# Reading a minibinder interface on xanthine phosphoribosyltransferase

The surface this binder covers is a patch of loops, edged by stretches of helix and strand, on xanthine phosphoribosyltransferase from an unclassified Desulfuromonas. The 63-residue binder meets it with two helices and adjoining loops. All structures and outcomes here are computed, and none comes from an assay.

Target sequence: MQQLIERLRRDARSLAGNLIKVDSFLNHQVDTALLTQAGQHLAHQFAAEEISKIVTAEASGIIPAFATAQAMGIPFIYARKSRPLTMADNPLCAEVTSRTRGSDAELFLSREYLGPTDRILVVDDFLGSGQTAAALGQMVRQSGATLCAFAFLVEKGYEKGRVTLANFDLPVKTLARIDLTKDGLAIS

Starting binder: SFLDQFNTEQQLEGAIALYEEILREIQESGSGDPEKIELAKAPIARLKAKLARVKRENAARGQ

Co-folded model of the target and the binder:
């Protein structure tokens, strides 16, 4: 998606409060025009897949999930990092492998909104390690719903997110990619 | 090159911080990929050398 690539290139060259940031379109301030265009782009890419619902995780994943779900005219649901009192008994659970190795976080997803007739797109803002998306994919499959694909706004090409998700044997779509070269960042 | 755009002390410090965060992300992913680690470390070394030069030049101007 050219508009996202251009935004990332601009932000990687400029300072905001003495920092160079590549997430300024959704971290602290949300660029609603850009996110609307990103959601429309993803809706177009998956138009033939008959996606019935989007699955993401709180907090920042909700932003692209909402934009994509709105463009598709479908609902989205999101996993919680702690089990809320309002979540029904026996939620779907999965561990997110942390940087320190071992389990330091769990995700909780309500079973109430996910069933065997659902066709699911997992959406998140960044593909980094792929651990959150892998946890979401596991929970979708545990529910009996059909997992169709993973989609992200930005891939961190210097991390192993695609390798982490390879075991699902499903499409992994990204709208922009940040690569690391000897001469700096390359954004495509 | 992408790195050539950073010329002031503030710009160089910001660029170094960005690449140090990328290096931390690579190391914390547990991959230990020597190629990716070197790709992050090389820009840091170049930017730090440039920053040291810029600081000396600014000090010489009576700043």
């Amino acid at each position: 998606m050219q508009q996202l690539i251009e935004r990332l290139r601009r932000d990687a060259r400029s300072l905001a409060g003495n920092l160079i940031k590549v997430d300024s379109f959704l971290n602290h301030q949300v660029d609603t025009a850009l996110l609307t265009q990103a959601g429309q782009h993803l809706a177009h890419q998956f138009a033939a897949e008959e996606i019935s619902k989007i699955v993401t995780a709180e907090a920042s994943g909700i932003i692209p999930a909402f934009a994509t779900a709105q463009a598709m005219g479908i609902p989205f649901i999101y996993a919680r990092k702690s089990r809320p009192l309002t979540m029904a008994d026996n939620p779907l659970c999965a561990e997110v492998t942390s940087r320190t190795r071992g389990s330091d976080a769990e995700l909780f997803l309500s079973r109430e909104y996910l069933g065997p007739t659902d066709r699911i797109l997992v959406v998140d803002d960044f593909l980094g390690s792929g651990q959150t998306a892998a946890a979401l994919g596991q929970m979708v499959r545990q529910s009996g719903a059909t997992l169709c694909a993973f989609a992200f706004l930005v891939e961190k090409g210097y991390e192993k997110g695609r390798v982490t998700l390879a075991n699902f044997d499903l499409p992994v779509k990204t709208l922009a990619r940040i690569d690391l070269t000897k001469d700096g960042l390359a954004i495509s | 090159s992408f790195l050539d755009q950073f010329n002031t002390e503030q710009q160089l410090e910001g660029a170094i911080a960005l690449y140090e965060e990328i290096l931390r992300e690579i190391q914390e992913s547990g991959s230990g990929d020597p190629e990716k680690i070197e790709l992050a470390k090389a820009p840091i070394a170049r930017l730090k050398a440039k920053l040291a030069r810029v600081k000396r030049e600014n000090a010489a101007r009576g700043q």

Each design is built from, and compared with, the best one so far, called the reference. Changes always refer to binder residues.

## L39→R/A40→Q

What do two longer, polar side chains do in helix 2?

Prediction: The pair is computed to be unfavorable. In the reference, binder L39 rests against target L180, T181 and K182, while A40 only grazes target L180. The variant has no reliable pose. Charge in place of a hydrophobic contact may be the problem, but either change could contribute.

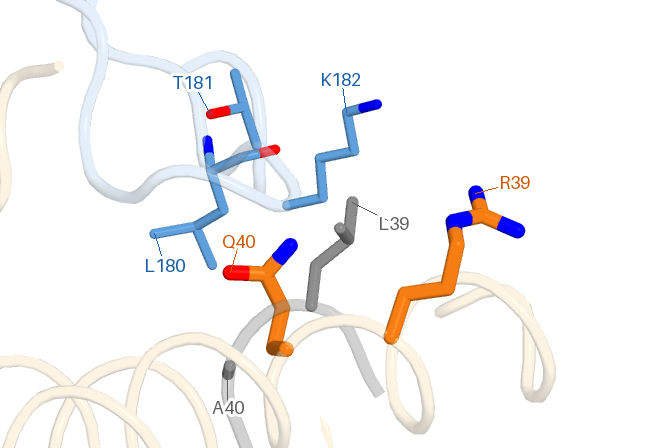
L39→R/A40→Q beside target L180, T181 and K182, with old side chains gray, new ones orange and target residues blue. Here and below, any dashes link polar atoms that lie close in one sampled model; the text follows the consensus of the predictions, so the two can differ.

## E25→R/R46→K

What follows from reversing a charge in helix 1 and exchanging basic residues in helix 2?

Prediction: Binding is predicted to stay about the same. Binder R25 gives up glutamate's salt bridge to target K156 and hydrogen bond to Y158, but also its proximity to a like charge, target E159. These effects may offset each other. Binder K46 retains arginine's bonds to the target's K182 backbone and D183.

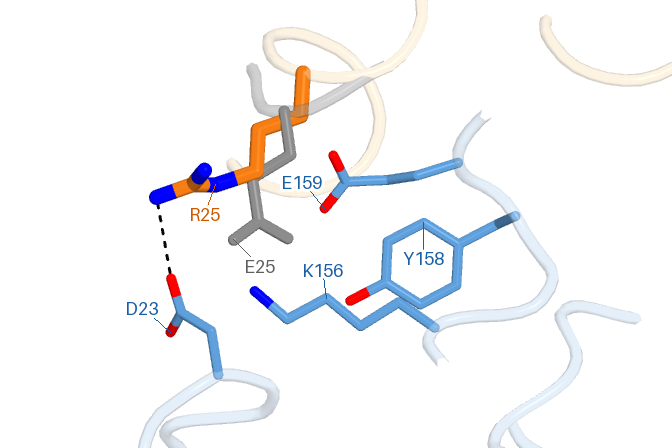
E25→R with target D23, K156, Y158 and E159.

## Y19→F/S31→W

How does the binder fare with a hydroxyl removed in helix 1 and a large ring added between the helices?

Prediction: This design is predicted to bind better and becomes the reference. Binder F19 loses tyrosine's hydrogen bond to the target's L185 backbone but still packs against L180, G184 and L185. Where serine touched only target K160, binder W31 also covers Y158 and E159, and binder E21 gains a salt bridge to target K21. Tryptophan's broader contact is a plausible cause, though neither change is tested alone.

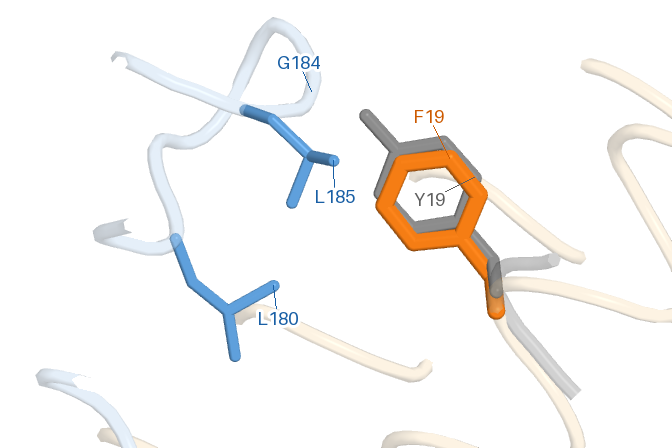
Y19→F with target L180, G184 and L185.

## K36→S/L39→W

What if one helix 2 residue shrinks while another grows?

Prediction: The calculation disfavors the pair. Binder S36 loses lysine's packing on target Y158, while W39 reaches the same target residues as leucine. Elsewhere, the salt bridge to target K21 disappears. The larger ring seems to offer little in return for these losses.

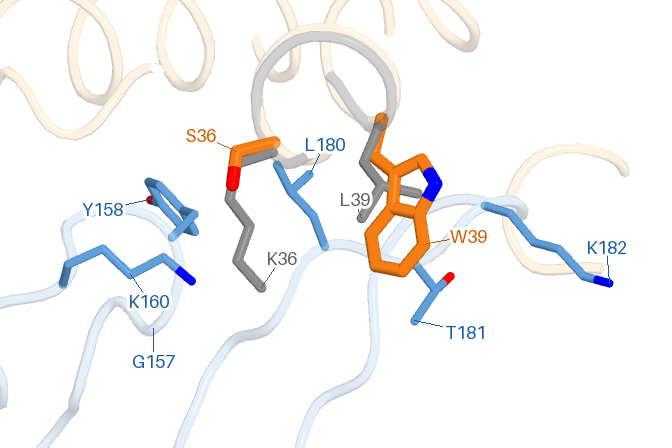
L39→W/K36→S near target Y158, K160, L180, T181 and K182.

## Q5→N/I22→M

What comes of a shorter amide in the N-terminal loop and an unbranched side chain in helix 1?

Prediction: These changes are expected to reduce affinity. Binder N5 loses glutamine's contact with target R13. M22 trades isoleucine's packing on target V22, Y158 and L180 for L185, and the pose shifts, taking binder F2 off target A12 and L185. Branched isoleucine may seat the helix better.

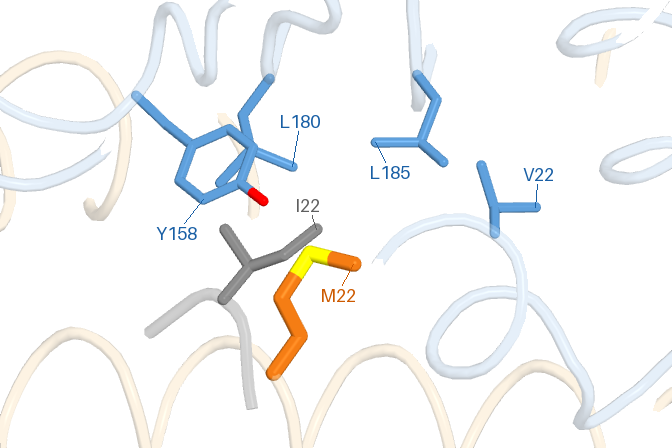
I22→M with target V22, Y158, L180 and L185.

## L18→M

How does methionine compare with leucine at this helix 1 position?

Prediction: The calculation finds little difference. Binder L18 packs against target L15, K21 and V22, whereas M18 only brushes the area. Binder E28 gains contact with target T100. Close packing at position 18 appears dispensable.

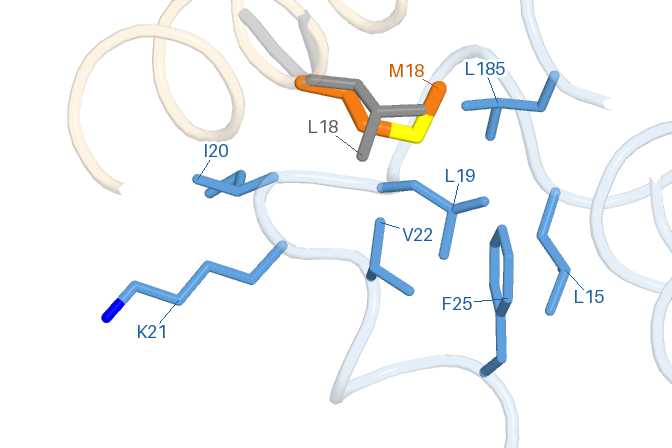
L18→M near target L15, L19, I20, K21 and V22.

## F19→R/R46→E

What happens with a new positive charge in helix 1 and a charge reversal in helix 2?

Prediction: The pair is predicted to impair binding severely, and no dependable pose emerges. The ring lying on target L180, G184 and L185 is replaced by a charged group, and the binder's salt-bridge partner for target D183 becomes an acid that could repel it. Either might be damaging.

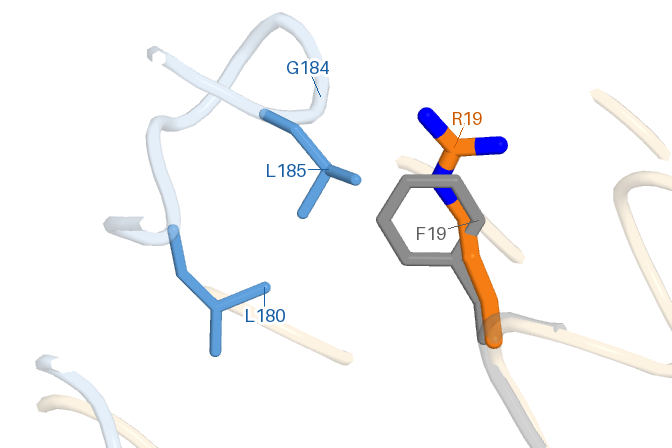
F19→R, laid onto the earlier design's pose, with target L180, G184 and L185.

## F2→Y/L3→F

What do tyrosine and phenylalanine do in the N-terminal loop?

Prediction: Affinity is expected to be essentially unchanged. Binder Y2 keeps phenylalanine's packing on target G184 and L185 and hydrogen-bonds to the A12 backbone. Binder F3 still lies against target D183 and G184 but loses the backbone hydrogen bond to D183. Gains and losses may balance.

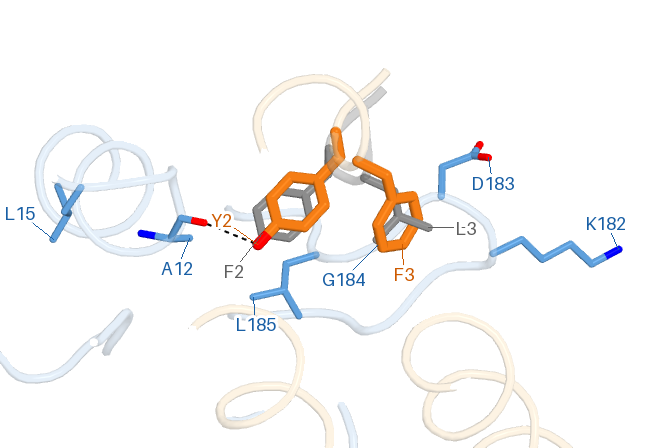
F2→Y/L3→F near target A12, D183, G184 and L185.

## F2→I

What is the effect of a branched aliphatic residue in the same loop?

Prediction: This single change is predicted to bind worse. Binder F2 sits against target A12, G184 and L185, while the isoleucine variant has no well-defined pose. Since tyrosine is tolerated in the previous design, a broad ring probably matters more than hydrophobicity alone.

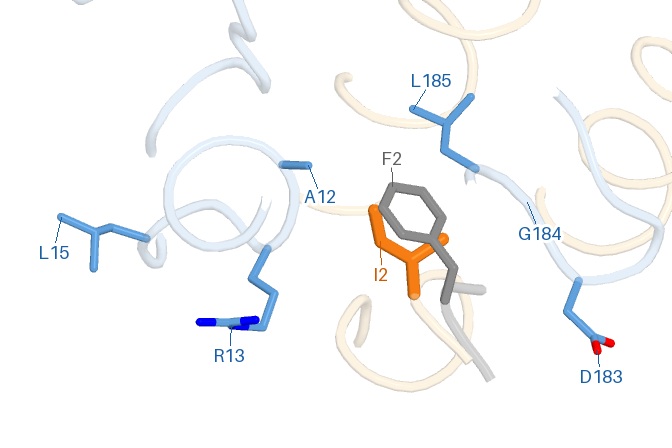
F2→I near target A12, G184 and L185.

## F19→V/L39→N

How do a small hydrophobe in helix 1 and an amide in helix 2 fare?

Prediction: The combination is computed to be unfavorable, and its pose is uncertain. Binder F19 and L39 both pack against target L180 in the reference. Valine has less reach and asparagine is polar, so both could weaken that hydrophobic contact.

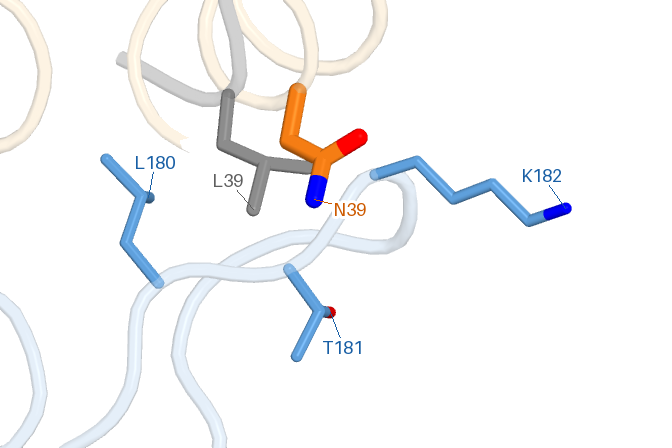
L39→N with target L180, T181 and K182.

## K36→N/P43→N

What do two asparagines do in helix 2?

Prediction: The calculation strongly favors this design, the new reference. Binder N36 keeps lysine's contact with target Y158 and adds L180. Where proline only skimmed the target, binder N43 hydrogen-bonds to the backbone of target T181 and G184. An amide suits exposed backbone, and removing proline may also steady the helix, but the two changes share the credit.

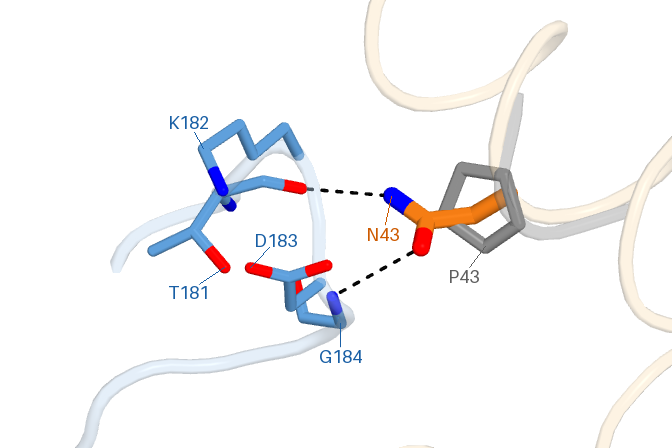
P43→N with target T181, K182, D183 and G184.

## F2→H/E25→L

What follows from a polar ring in the N-terminal loop and leucine in helix 1?

Prediction: Affinity is expected to fall sharply, with no trustworthy pose. Histidine is smaller and more polar than the binder ring that packs on target A12, G184 and L185. Leucine cannot form binder E25's salt bridge to target K156. The earlier tolerance of E25→R casts more suspicion on position 2, without proving it responsible.

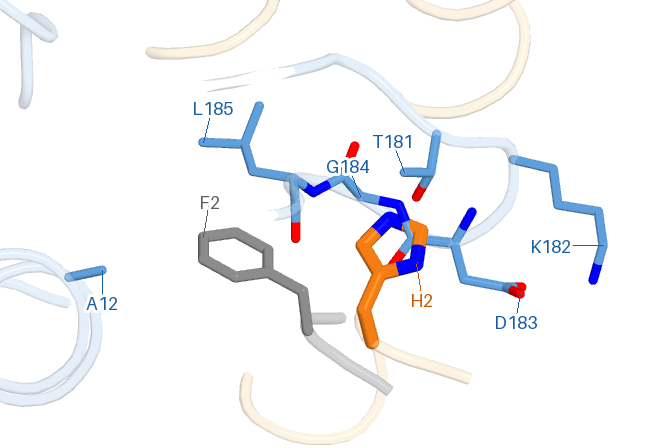
F2→H, laid onto the earlier design's pose, near target A12, G184 and L185.

## R24→W/N36→E

What about tryptophan in helix 1 together with an acid in helix 2?

Prediction: These changes are predicted to impair binding. Binder W24 removes a like-charge pairing with target R101 but finds no lasting contact. Binder E36 forms a salt bridge to target K160 while giving up packing on Y158 and L180, which may be the more valuable interaction.

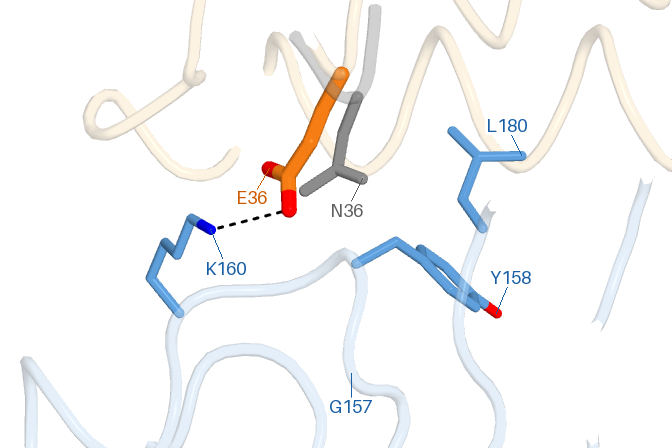
N36→E with target G157, Y158, K160 and L180.

## Q10→E

What does converting an amide to an acid do early in helix 1?

Prediction: The change is computed to be neutral. Both binder side chains merely graze target G17 and N18, so the added charge probably has little to act on.

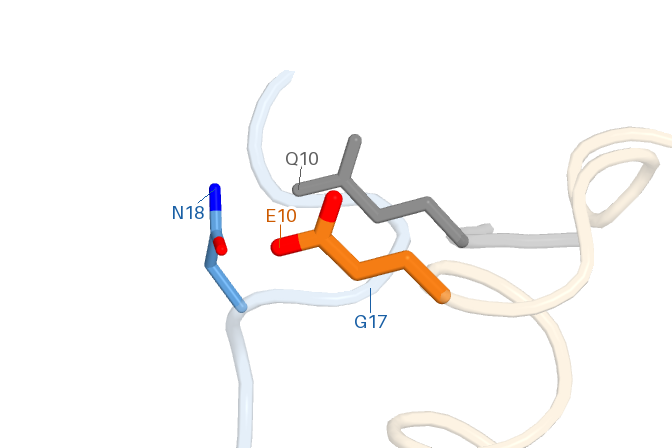
Q10→E with target G17 and N18.

## Q10→D/E28→D

How do two aspartates fare in helix 1?

Prediction: The design is disfavored by the calculation. Binder D10 remains peripheral. D28 loses glutamate's salt bridge to target R101 and instead makes a backbone hydrogen bond with T100. Aspartate may be too short for that bridge, and it is generally less suited to helices.

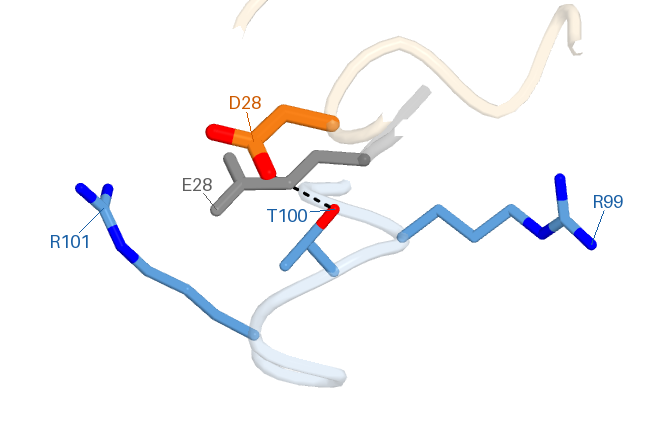
E28→D with target R99, T100 and R101.

## E28→K/L39→G

What comes of a charge reversal in helix 1 and glycine in helix 2?

Prediction: This design is predicted to bind far worse. Binder K28 loses the salt bridge to target R101. G39 abandons leucine's packing on target L180, T181 and K182, keeping only a faint touch on L180, and may loosen the helix. Their separate costs are unknown.

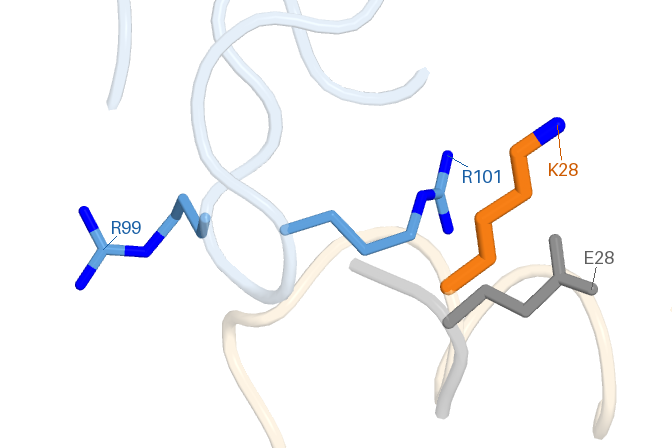
E28→K with target R99 and R101.

## L3→N

What does an amide do in place of leucine in the N-terminal loop?

Prediction: The change is expected to enhance affinity and is carried forward. Binder N3 gives up packing on target G184, keeps the backbone-to-backbone hydrogen bond with D183 and adds a side-chain bond to that residue's backbone. Farther away, binder E25 and S29 gain packing on target E159, and W31 bonds to the K160 backbone. Polar pairing seems to suit position 3 better than leucine or phenylalanine does.

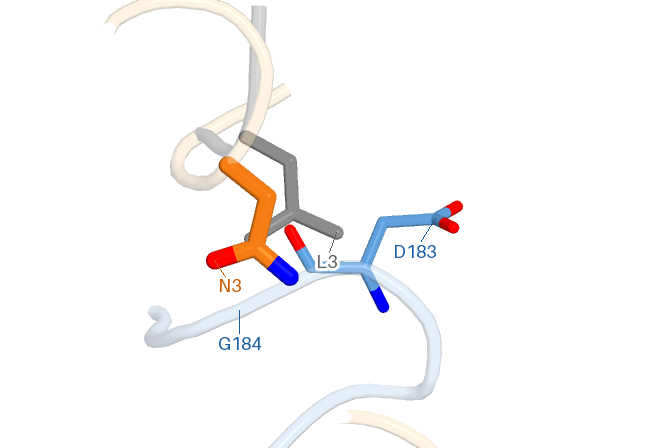
L3→N with target D183 and G184.

## The resulting binder

The best design carries L3→N/Y19→F/S31→W/K36→N/P43→N. It is predicted to bind far better than the start, with a confidently modelled interface.

Final binder: SFNDQFNTEQQLEGAIALFEEILREIQESGWGDPENIELAKANIARLKAKLARVKRENAARGQ

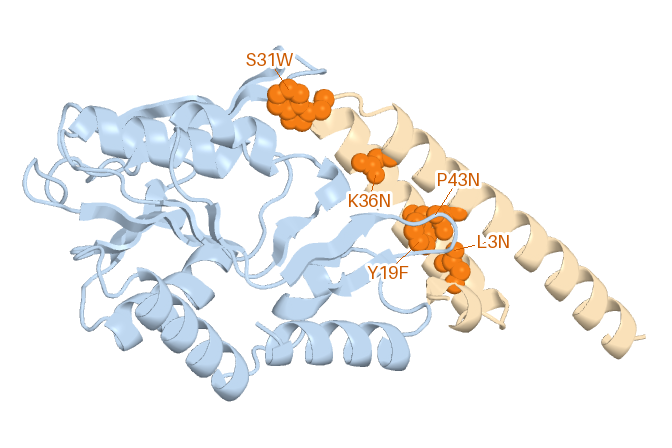
The final complex, with the target pale blue, the binder pale orange and side chains that differ from the start as orange spheres.

## What this target wants

The predictions favor a binder that both packs against the target's L180–L185 segment and hydrogen-bonds to its backbone. The packing comes from phenylalanine or tyrosine at binder position 2, a ring at 19, isoleucine at 22 and leucine at 39. The hydrogen bonds come from asparagines at 3 and 43 and a basic residue at 46.

Around target Y158–T164, the favored designs have binder W31 and N36, and binder E28 pairs with target R101. Binder positions 10 and 18 tolerate the conservative changes Q10→E and L18→M.

The calculations argue against isoleucine at binder position 2. They also caution against histidine there, arginine or valine at 19, methionine at 22, shortening or reversing the charge at 28, serine or glutamate at 36, replacing L39, and an acid at 46, although each of these is seen only alongside another change.